The target is the flagellar biosynthesis repressor FlbT, from Acetobacteraceae.

Target sequence: MSETRSPRGAGRLVLDLRAGDRMLVNGAALQFKTRTSVMLSNRARFLFGKQIMSPEDARTPARRVYFAIQAAYIAEEDERDQFVAMARGLADEYAAATTSATARSVLALAIADLEIGDCWEAMRRVRVLFPHDDAMLNASAGAPVSAAAPS

Starting nanobody sequence: DVQLVESGGGLVQPGGSLRLSCAASGFPFSYFAMSWFRQAPGKEREFIGAIKPLGGETYYADSEKGRFTISRDNSKNTLYLQMNSLRPEDTAVYYCAATLSYPATSEELYDYWGQGTLVTVSS

Folding the sequences together gives this model.
């Protein structure tokens, strides 16, 4: 399971990639035409496969925060601080809107990670909220605000 | 629904100027690098230039030699292409495109495309 490997923790990382796989490395996009094996010999900011969120999927509060952190994570240095500020703003917005103490705790940890420049960890924390968002969305979509909508 | 819609194309005389716009919707525009491409009849689509997500840097194909200027207004979700000193060989369909990568000069690296706007430069 390569998704358990952190770019921050690996001095040497080997990825097995299939034809059609896509990877973002330090902001550069790679597309693999054939099956190959790639070694990252130094630290790199990278995302591949399901870690890369598309804009079509960034439609829930937690996914909007994740997408903003993703932008900060892959940004070039001269734009990274601005993206971090944007991500923090969205995280603050979600924290202010939610009634979930658990969601606020997760968002506080993600914001703390952003403040020390750990966008990778911040993304990992926010991903924990995706099922929570999905549960809230299903409750809303399943009925027009009927008697079954407690939080 | 990501949408990129180009406008501003039309007929212009050689030596003239034209400004193209690309209106974006359905995605967080400011997170994406944006590009202009063009395709002349019977030719491959070619890269014109790209701009960083927050607008701090632009990169141009060597063939443009400073006649074209790319800009963006993230408050309006709009990308622009200013074209000056137009020549008949600039006749093409002009496309805007979006990707998370910068710079990206190959069309395969772009995930989202407009439908194009026709520019005709004719005397």
């Amino acid at each position: 399971m390569s998704e358990t490997r952190s770019p921050r923790g690996a001095g040497r990382l080997v990825l097995d990639l299939r034809a059609g796989d896509r990877m973002l490395v330090n902001g550069a996009a790679l597309q693999f035409k054939t099956r190959t094996s790639v070694m990252l010999s130094n630290r790199a900011r990278f995302l591949f496969g399901k870690q890369i969120m598309s804009p079509e999927d960034a439609r829930t509060p937690a996914r909007r925060v994740y997408f903003a952190i993703q932008a900060a994570y892959i940004a070039e240095e001269d734009e990274r601080d601005q993206f971090v500020a944007m991500a923090r703003g969205l995280a603050d917005e979600y924290a202010a809107a939610t009634t979930s103490a658990t969601a606020r705790s997760v968002l506080a940890l993600a914001i703390a990670d952003l403040e020390i420049g750990d966008c990778w960890e911040a993304m990992r924390r926010v991903r924990v909220l995706f099922p929570h968002d999905d549960a809230m969305l299903n409750a809303s979509a399943g009925a027009p605000v009927s008697a079954a909508a407690p939080s | 629904d990501v949408q990129l819609v180009e406008s501003g194309g039309g007929l212009v005389q050689p030596g003239g100027s034209l400004r193209l716009s690309c209106a974006a919707s359905g995605f967080p525009f400011s997170y994406f690098a944006m590009s202009w491409f063009r395709q002349a009849p019977g030719k491959e689509r070619e890269f014109i230039g790209a701009i960083k997500p927050l607008g701090g840097e632009t990169y141009y194909a060597d063939s443009e030699k400073g006649r074209f200027t790319i800009s963006r207004d993230n408050s309006k979700n709009t990308l622009y292409l200013q074209m000056n000193s137009l020549r008949p060989e600039d006749t093409a369909v002009y496309y805007c495109a979006a990707t998370l990568s910068y710079p990206a000069t190959s069309e395969e690296l772009y995930d989202y495309w407009g439908q194009g706007t026709l520019v005709t430069v004719s005397s």

All structures and binding changes here were predicted by a computational model, not measured.

## Round 1: P28T + F32A

The P28T + F32A variant was predicted to lose much of the starting design's binding strength. The binder's P28 had rested against target F67, and its F32 against target P55 and F67. The variant could not be placed reliably, perhaps because it offered this patch less nonpolar surface.

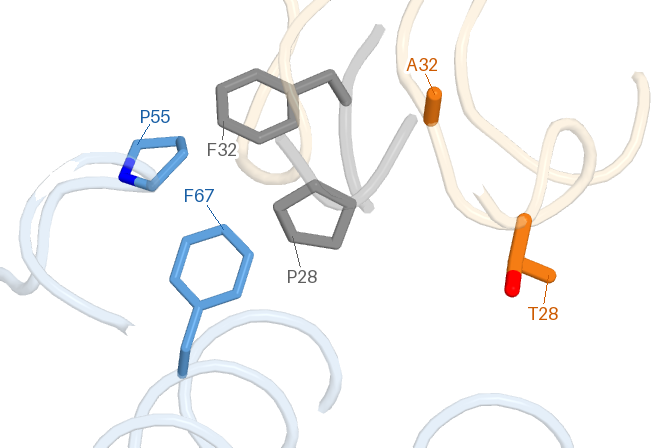
P28T + F32A near target P55 and F67, with old side chains in gray, new ones in orange and target residues in blue. In every panel, a dashed line is a polar contact in that particular model; a bond that most other predictions lack is treated as absent in the text.

## Round 2: G55R + Y112V

Following G55R + Y112V, the binder was expected to bind more weakly. Its R55 gained a salt bridge to target D78. However, its Y112 had lain against target P55 and hydrogen-bonded to E56, while valine only grazed P55. That loss may have outweighed the new charge pair.

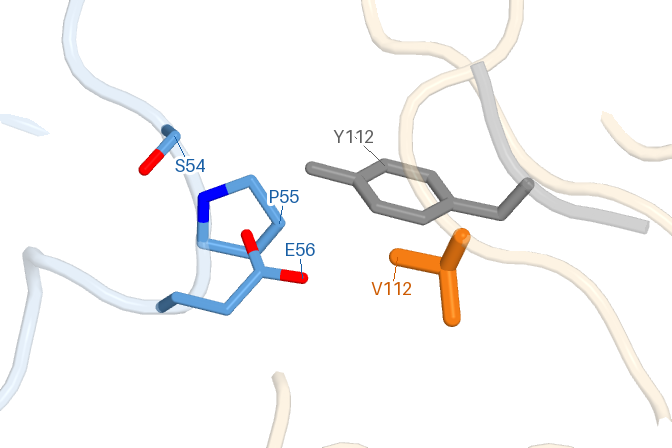
Y112V beside target S54, P55 and E56.

## Round 3: Y31F

The Y31F variant's modelled grip was looser than before. Phenylalanine is tyrosine without the hydroxyl, and both rings touched the same helical target residues: F67, A68, A71, F83 and M86. The hydroxyl seems to matter, though the contacts do not show why.

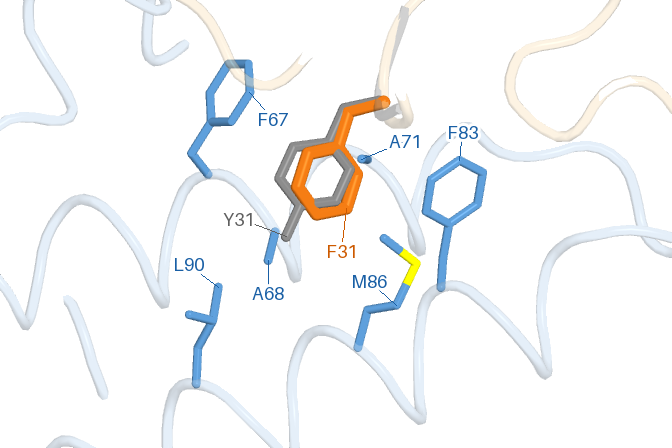
Y31F among target F67, A68, A71, F83, M86 and L90.

## Round 4: Y31L + L100Y

Y31L + L100Y brought a large loss in computed affinity. The edits removed the binder's ring from the patch around target F67 and F83 and enlarged the side chain that had touched target I74. No dependable complex emerged, and either edit could be responsible.

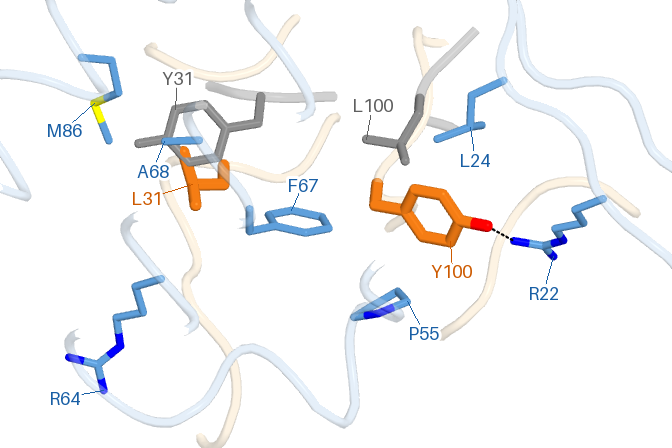
Y31L + L100Y with target R22, L24, P55, F67, A68 and M86.

## Round 5: K52H + L54I + Y112H

Built into the starting design, K52H + L54I + Y112H greatly loosened predicted binding. The binder's K52 had formed salt bridges with target E76 and D78, its L54 had touched target E79, Q82 and F83, and its Y112 had bonded to target E56. Disturbing all three may explain why the variant's placement was uncertain.

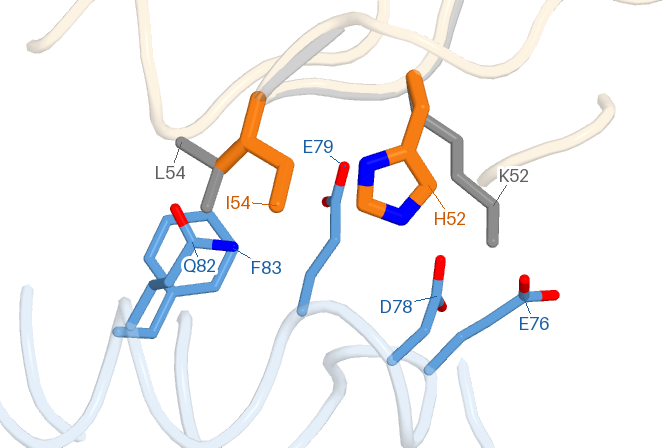
K52H + L54I, overlaid on the earlier design's pose, near target E76, D78, E79, Q82 and F83.

## Round 6: Y31I + S101V

The Y31I + S101V variant was predicted to bind far less strongly. Isoleucine removed the binder's aromatic ring at 31, and valine lacks the hydroxyl of its S101, which had hydrogen-bonded to the target backbone at G27 and A29. The new contacts were too uncertain to interpret.

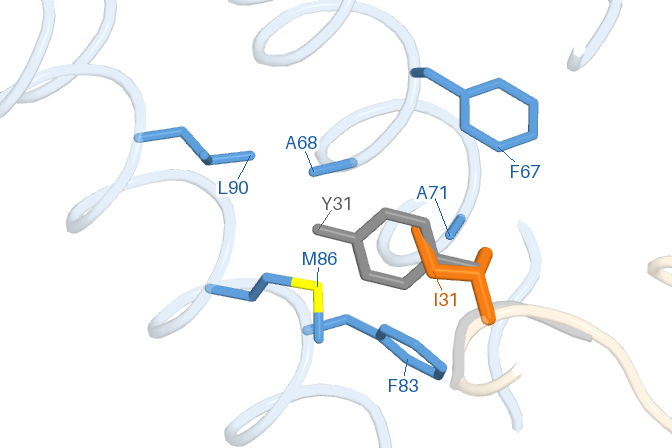
Y31I facing target F67, A68, A71, F83 and M86.

## Round 7: L54K + Y102L + Y112W

With L54K + Y102L + Y112W, the modelled interaction lost considerable strength. The binder's Y102 had only brushed the target, whereas its L54 and Y112 had sat firmly against it. A charge near target F83 or a larger ring near target P55 may fit poorly, but there was no trustworthy structure to check.

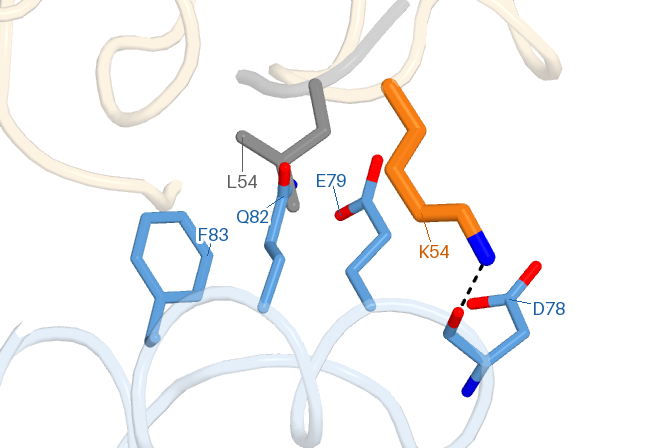
L54K next to target D78, E79, Q82 and F83.

## Round 8: Y31F + F32Y

After Y31F + F32Y, predicted binding was much weaker. Both original rings had touched target F67, and the variant had no clear docking position. Since Y31F alone cost less, the added hydroxyl at binder position 32 probably did further harm.

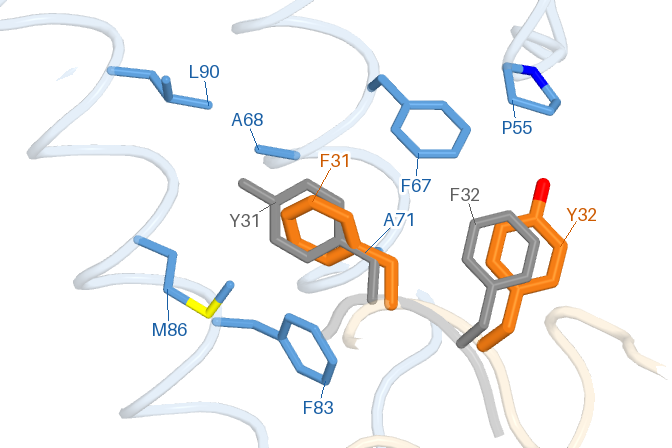
Y31F + F32Y with target P55, F67, A68, A71, F83 and M86.

## Round 9: P53L

The P53L variant's computed hold was far looser, leaving the start as the best design so far. The binder's P53 had leaned on target F83, and the variant could not be positioned with confidence. Leucine is also nonpolar, so proline's compact shape or backbone constraint may be what counts.

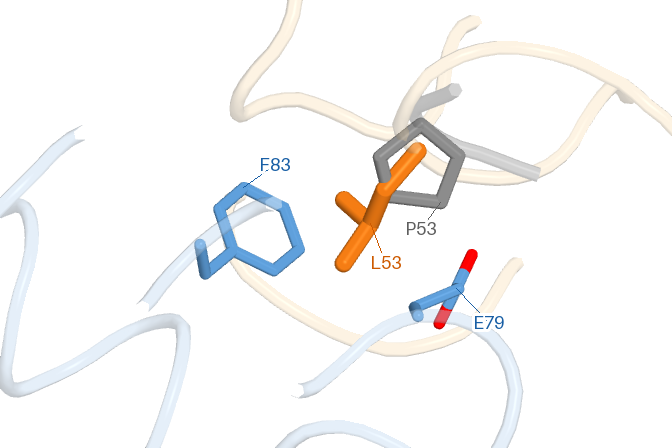
P53L near target E79 and F83.

## Round 10: E57R + Y102V

E57R + Y102V gave a gain in predicted affinity, and both edits were carried forward. The binder's E57 had sat near the similarly negative target E76, while R57 made no stable contact. Its V102 settled against target G27, which tyrosine had only skimmed. Relief of repulsion, a closer fit or both may have helped.

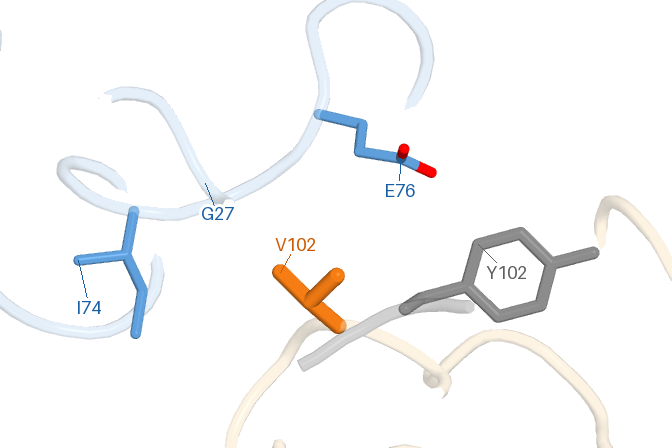
Y102V beside target G27, I74 and E76.

## Round 11: S101F

Added to the best design so far, S101F greatly tightened modelled binding and was kept. In that design, the binder's serine had touched target I74. Phenylalanine also reached target R22, L24, A29 and I52, although binder L109 lost contact with A29. The ring probably filled a largely hydrophobic site that serine could not.

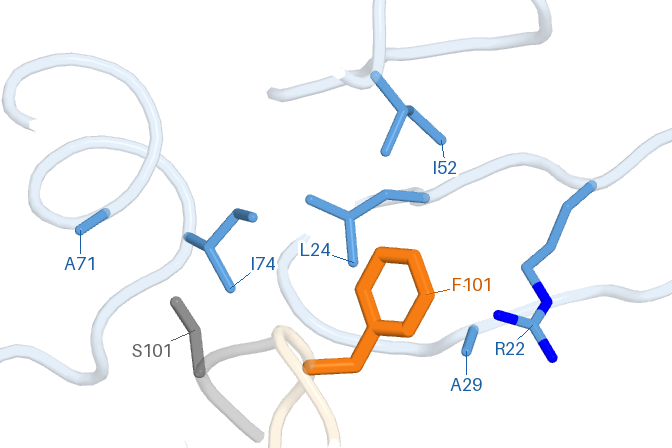
S101F among target R22, L24, A29, I52, A71 and I74.

## Round 12: F32A

The F32A variant was expected to bind far less strongly than the best design so far. Alanine lost the ring's contacts with target P55 and F67, and binder L54 and G56 lost backbone hydrogen bonds to target E79. Binder L100 picked up P55, but apparently could not stand in for the ring.

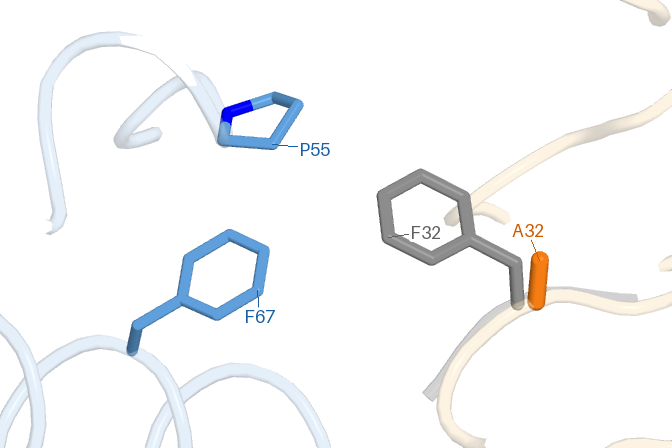
F32A opposite target P55 and F67.

## Round 13: P28E + F32R + L100I

The P28E + F32R + L100I variant's predicted interaction weakened sharply. All three binder positions lost contact with target F67. Although R32 formed a salt bridge with target E56, the binder shifted, and its Y31 left target A68 and A71. New charge pairs seemed a poor trade for nonpolar contact here.

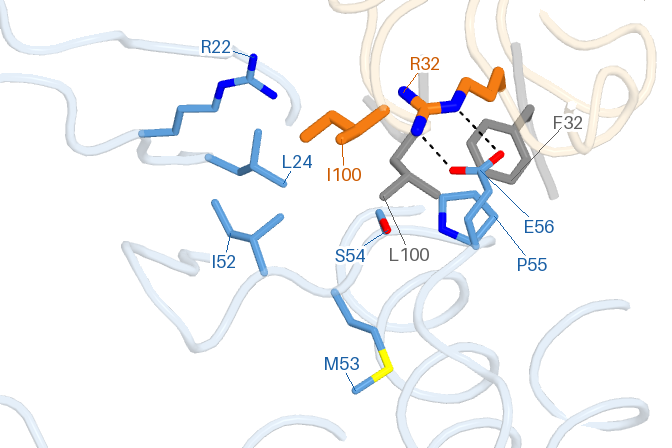
F32R + L100I with target R22, L24, I52, P55 and E56.

## Round 14: F101G

Following F101G, computed binding was much weaker. The binder's phenylalanine had spanned target R22, L24, A29, I52 and I74, while glycine scarcely reached I74. Binder L100 and L109 took up contacts with I74 and A29, respectively, but the result again suggests that this site favors a large nonpolar side chain.

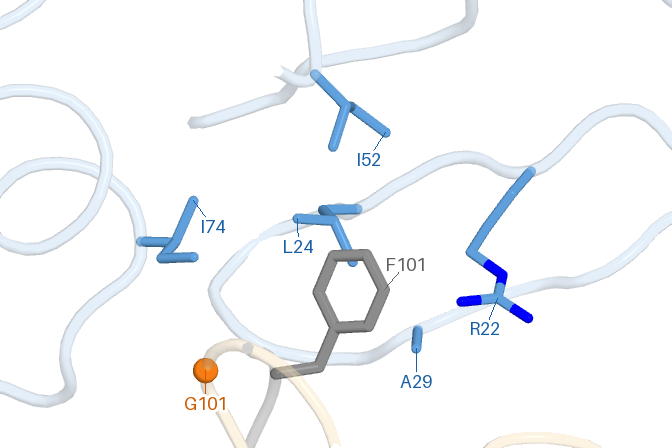
F101G near target R22, L24, A29, I52 and I74.

## Round 15: F32A + D111A

The F32A + D111A variant's predicted grip was looser than that of the best design so far. The binder lost F32's contacts with target P55 and F67, and D111's salt bridge to target R22. The drop was smaller than with F32A alone, so that bridge may be dispensable, at least once the ring is gone.

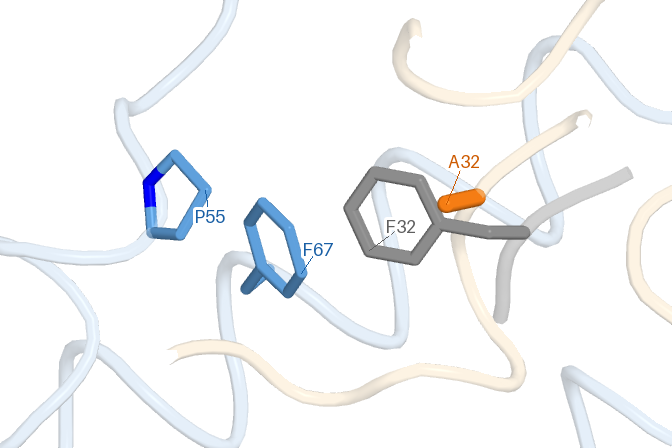
F32A beside target P55 and F67.

## Round 16: P28D + K52S + L100V

P28D + K52S + L100V produced a gain in modelled affinity, and all three edits were kept. The binder's D28 no longer touched target F67, but its F27 now did, and its V100 met both target P55 and F67. Binder S52 traded lysine's salt bridges for a hydrogen bond to target E79. The overall fit may have improved, though no single edit can take the credit.

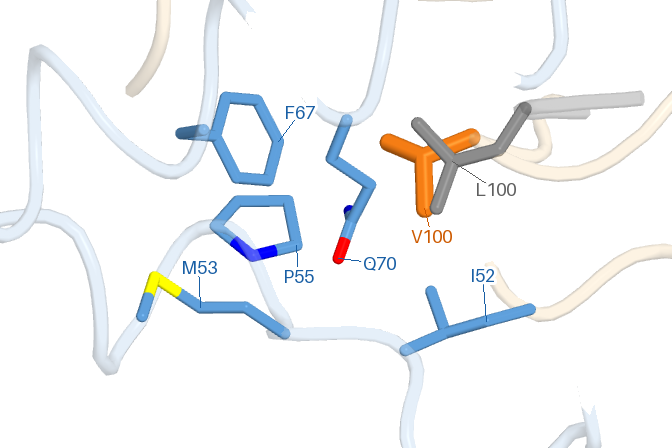
L100V with target I52, M53, P55, F67 and Q70.

## Round 17: G56D + Y59A + Y112R

Introduced into the best design so far, G56D + Y59A + Y112R loosened predicted binding and was dropped. The binder's D56 put a negative charge beside target E79, and its A59 lost a faint contact with target E76. Its R112 formed a salt bridge with target E56 but gave up tyrosine's contact with P55. Repulsion and the missing ring at 112 are both plausible causes.

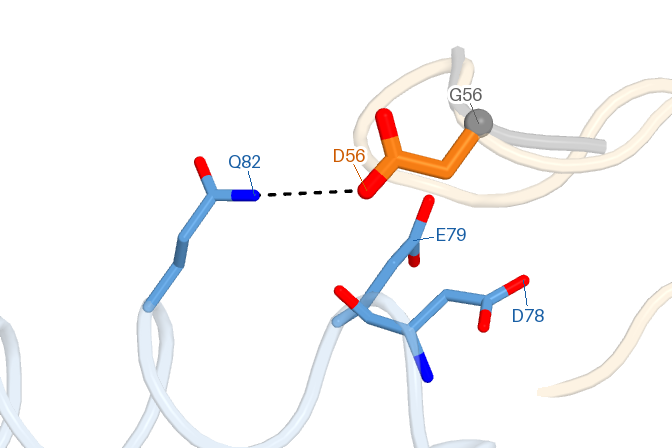
G56D next to target D78, E79 and Q82.

## What FlbT wants from a binder

The best design overall carried P28D + K52S + E57R + L100V + S101F + Y102V and was predicted to bind far more strongly than the start.

Its sequence: DVQLVESGGGLVQPGGSLRLSCAASGFDFSYFAMSWFRQAPGKEREFIGAISPLGGRTYYADSEKGRFTISRDNSKNTLYLQMNSLRPEDTAVYYCAATVFVPATSEELYDYWGQGTLVTVSS

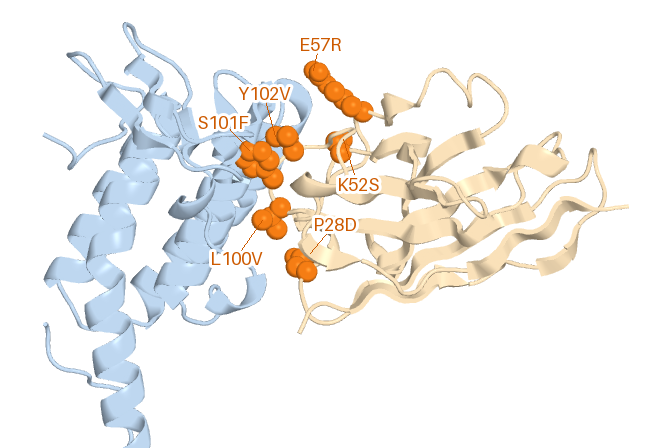
The final complex, with the target in pale blue, the binder in pale orange and side chains that differ from the start as orange spheres.

The predictions favor aromatic binder residues on the target's nonpolar patches: Y31 against the helical surface around F67 and F83, F32 on P55, and F101 among L24, A29 and I52. Single edits support each of these, as well as the binder's P53 against target F83.

Evidence elsewhere comes from combined edits and is less certain. Facing the target's acidic E76, D78 and E79, the favored binder offers hydrogen bonds from S52 and the backbone of residues 54 to 56, plus R57, which formed salt bridges in the final complex. It has compact valines at 100 and 102, and keeps Y112 against target P55 and E56.

The predictions argue against shrinking the binder's rings at 31, 32 or 101, removing its Y31 hydroxyl or swapping its P53 for leucine. More tentatively, they disfavor replacing its L54 or Y112 and placing acidic side chains beside the target's acidic patch.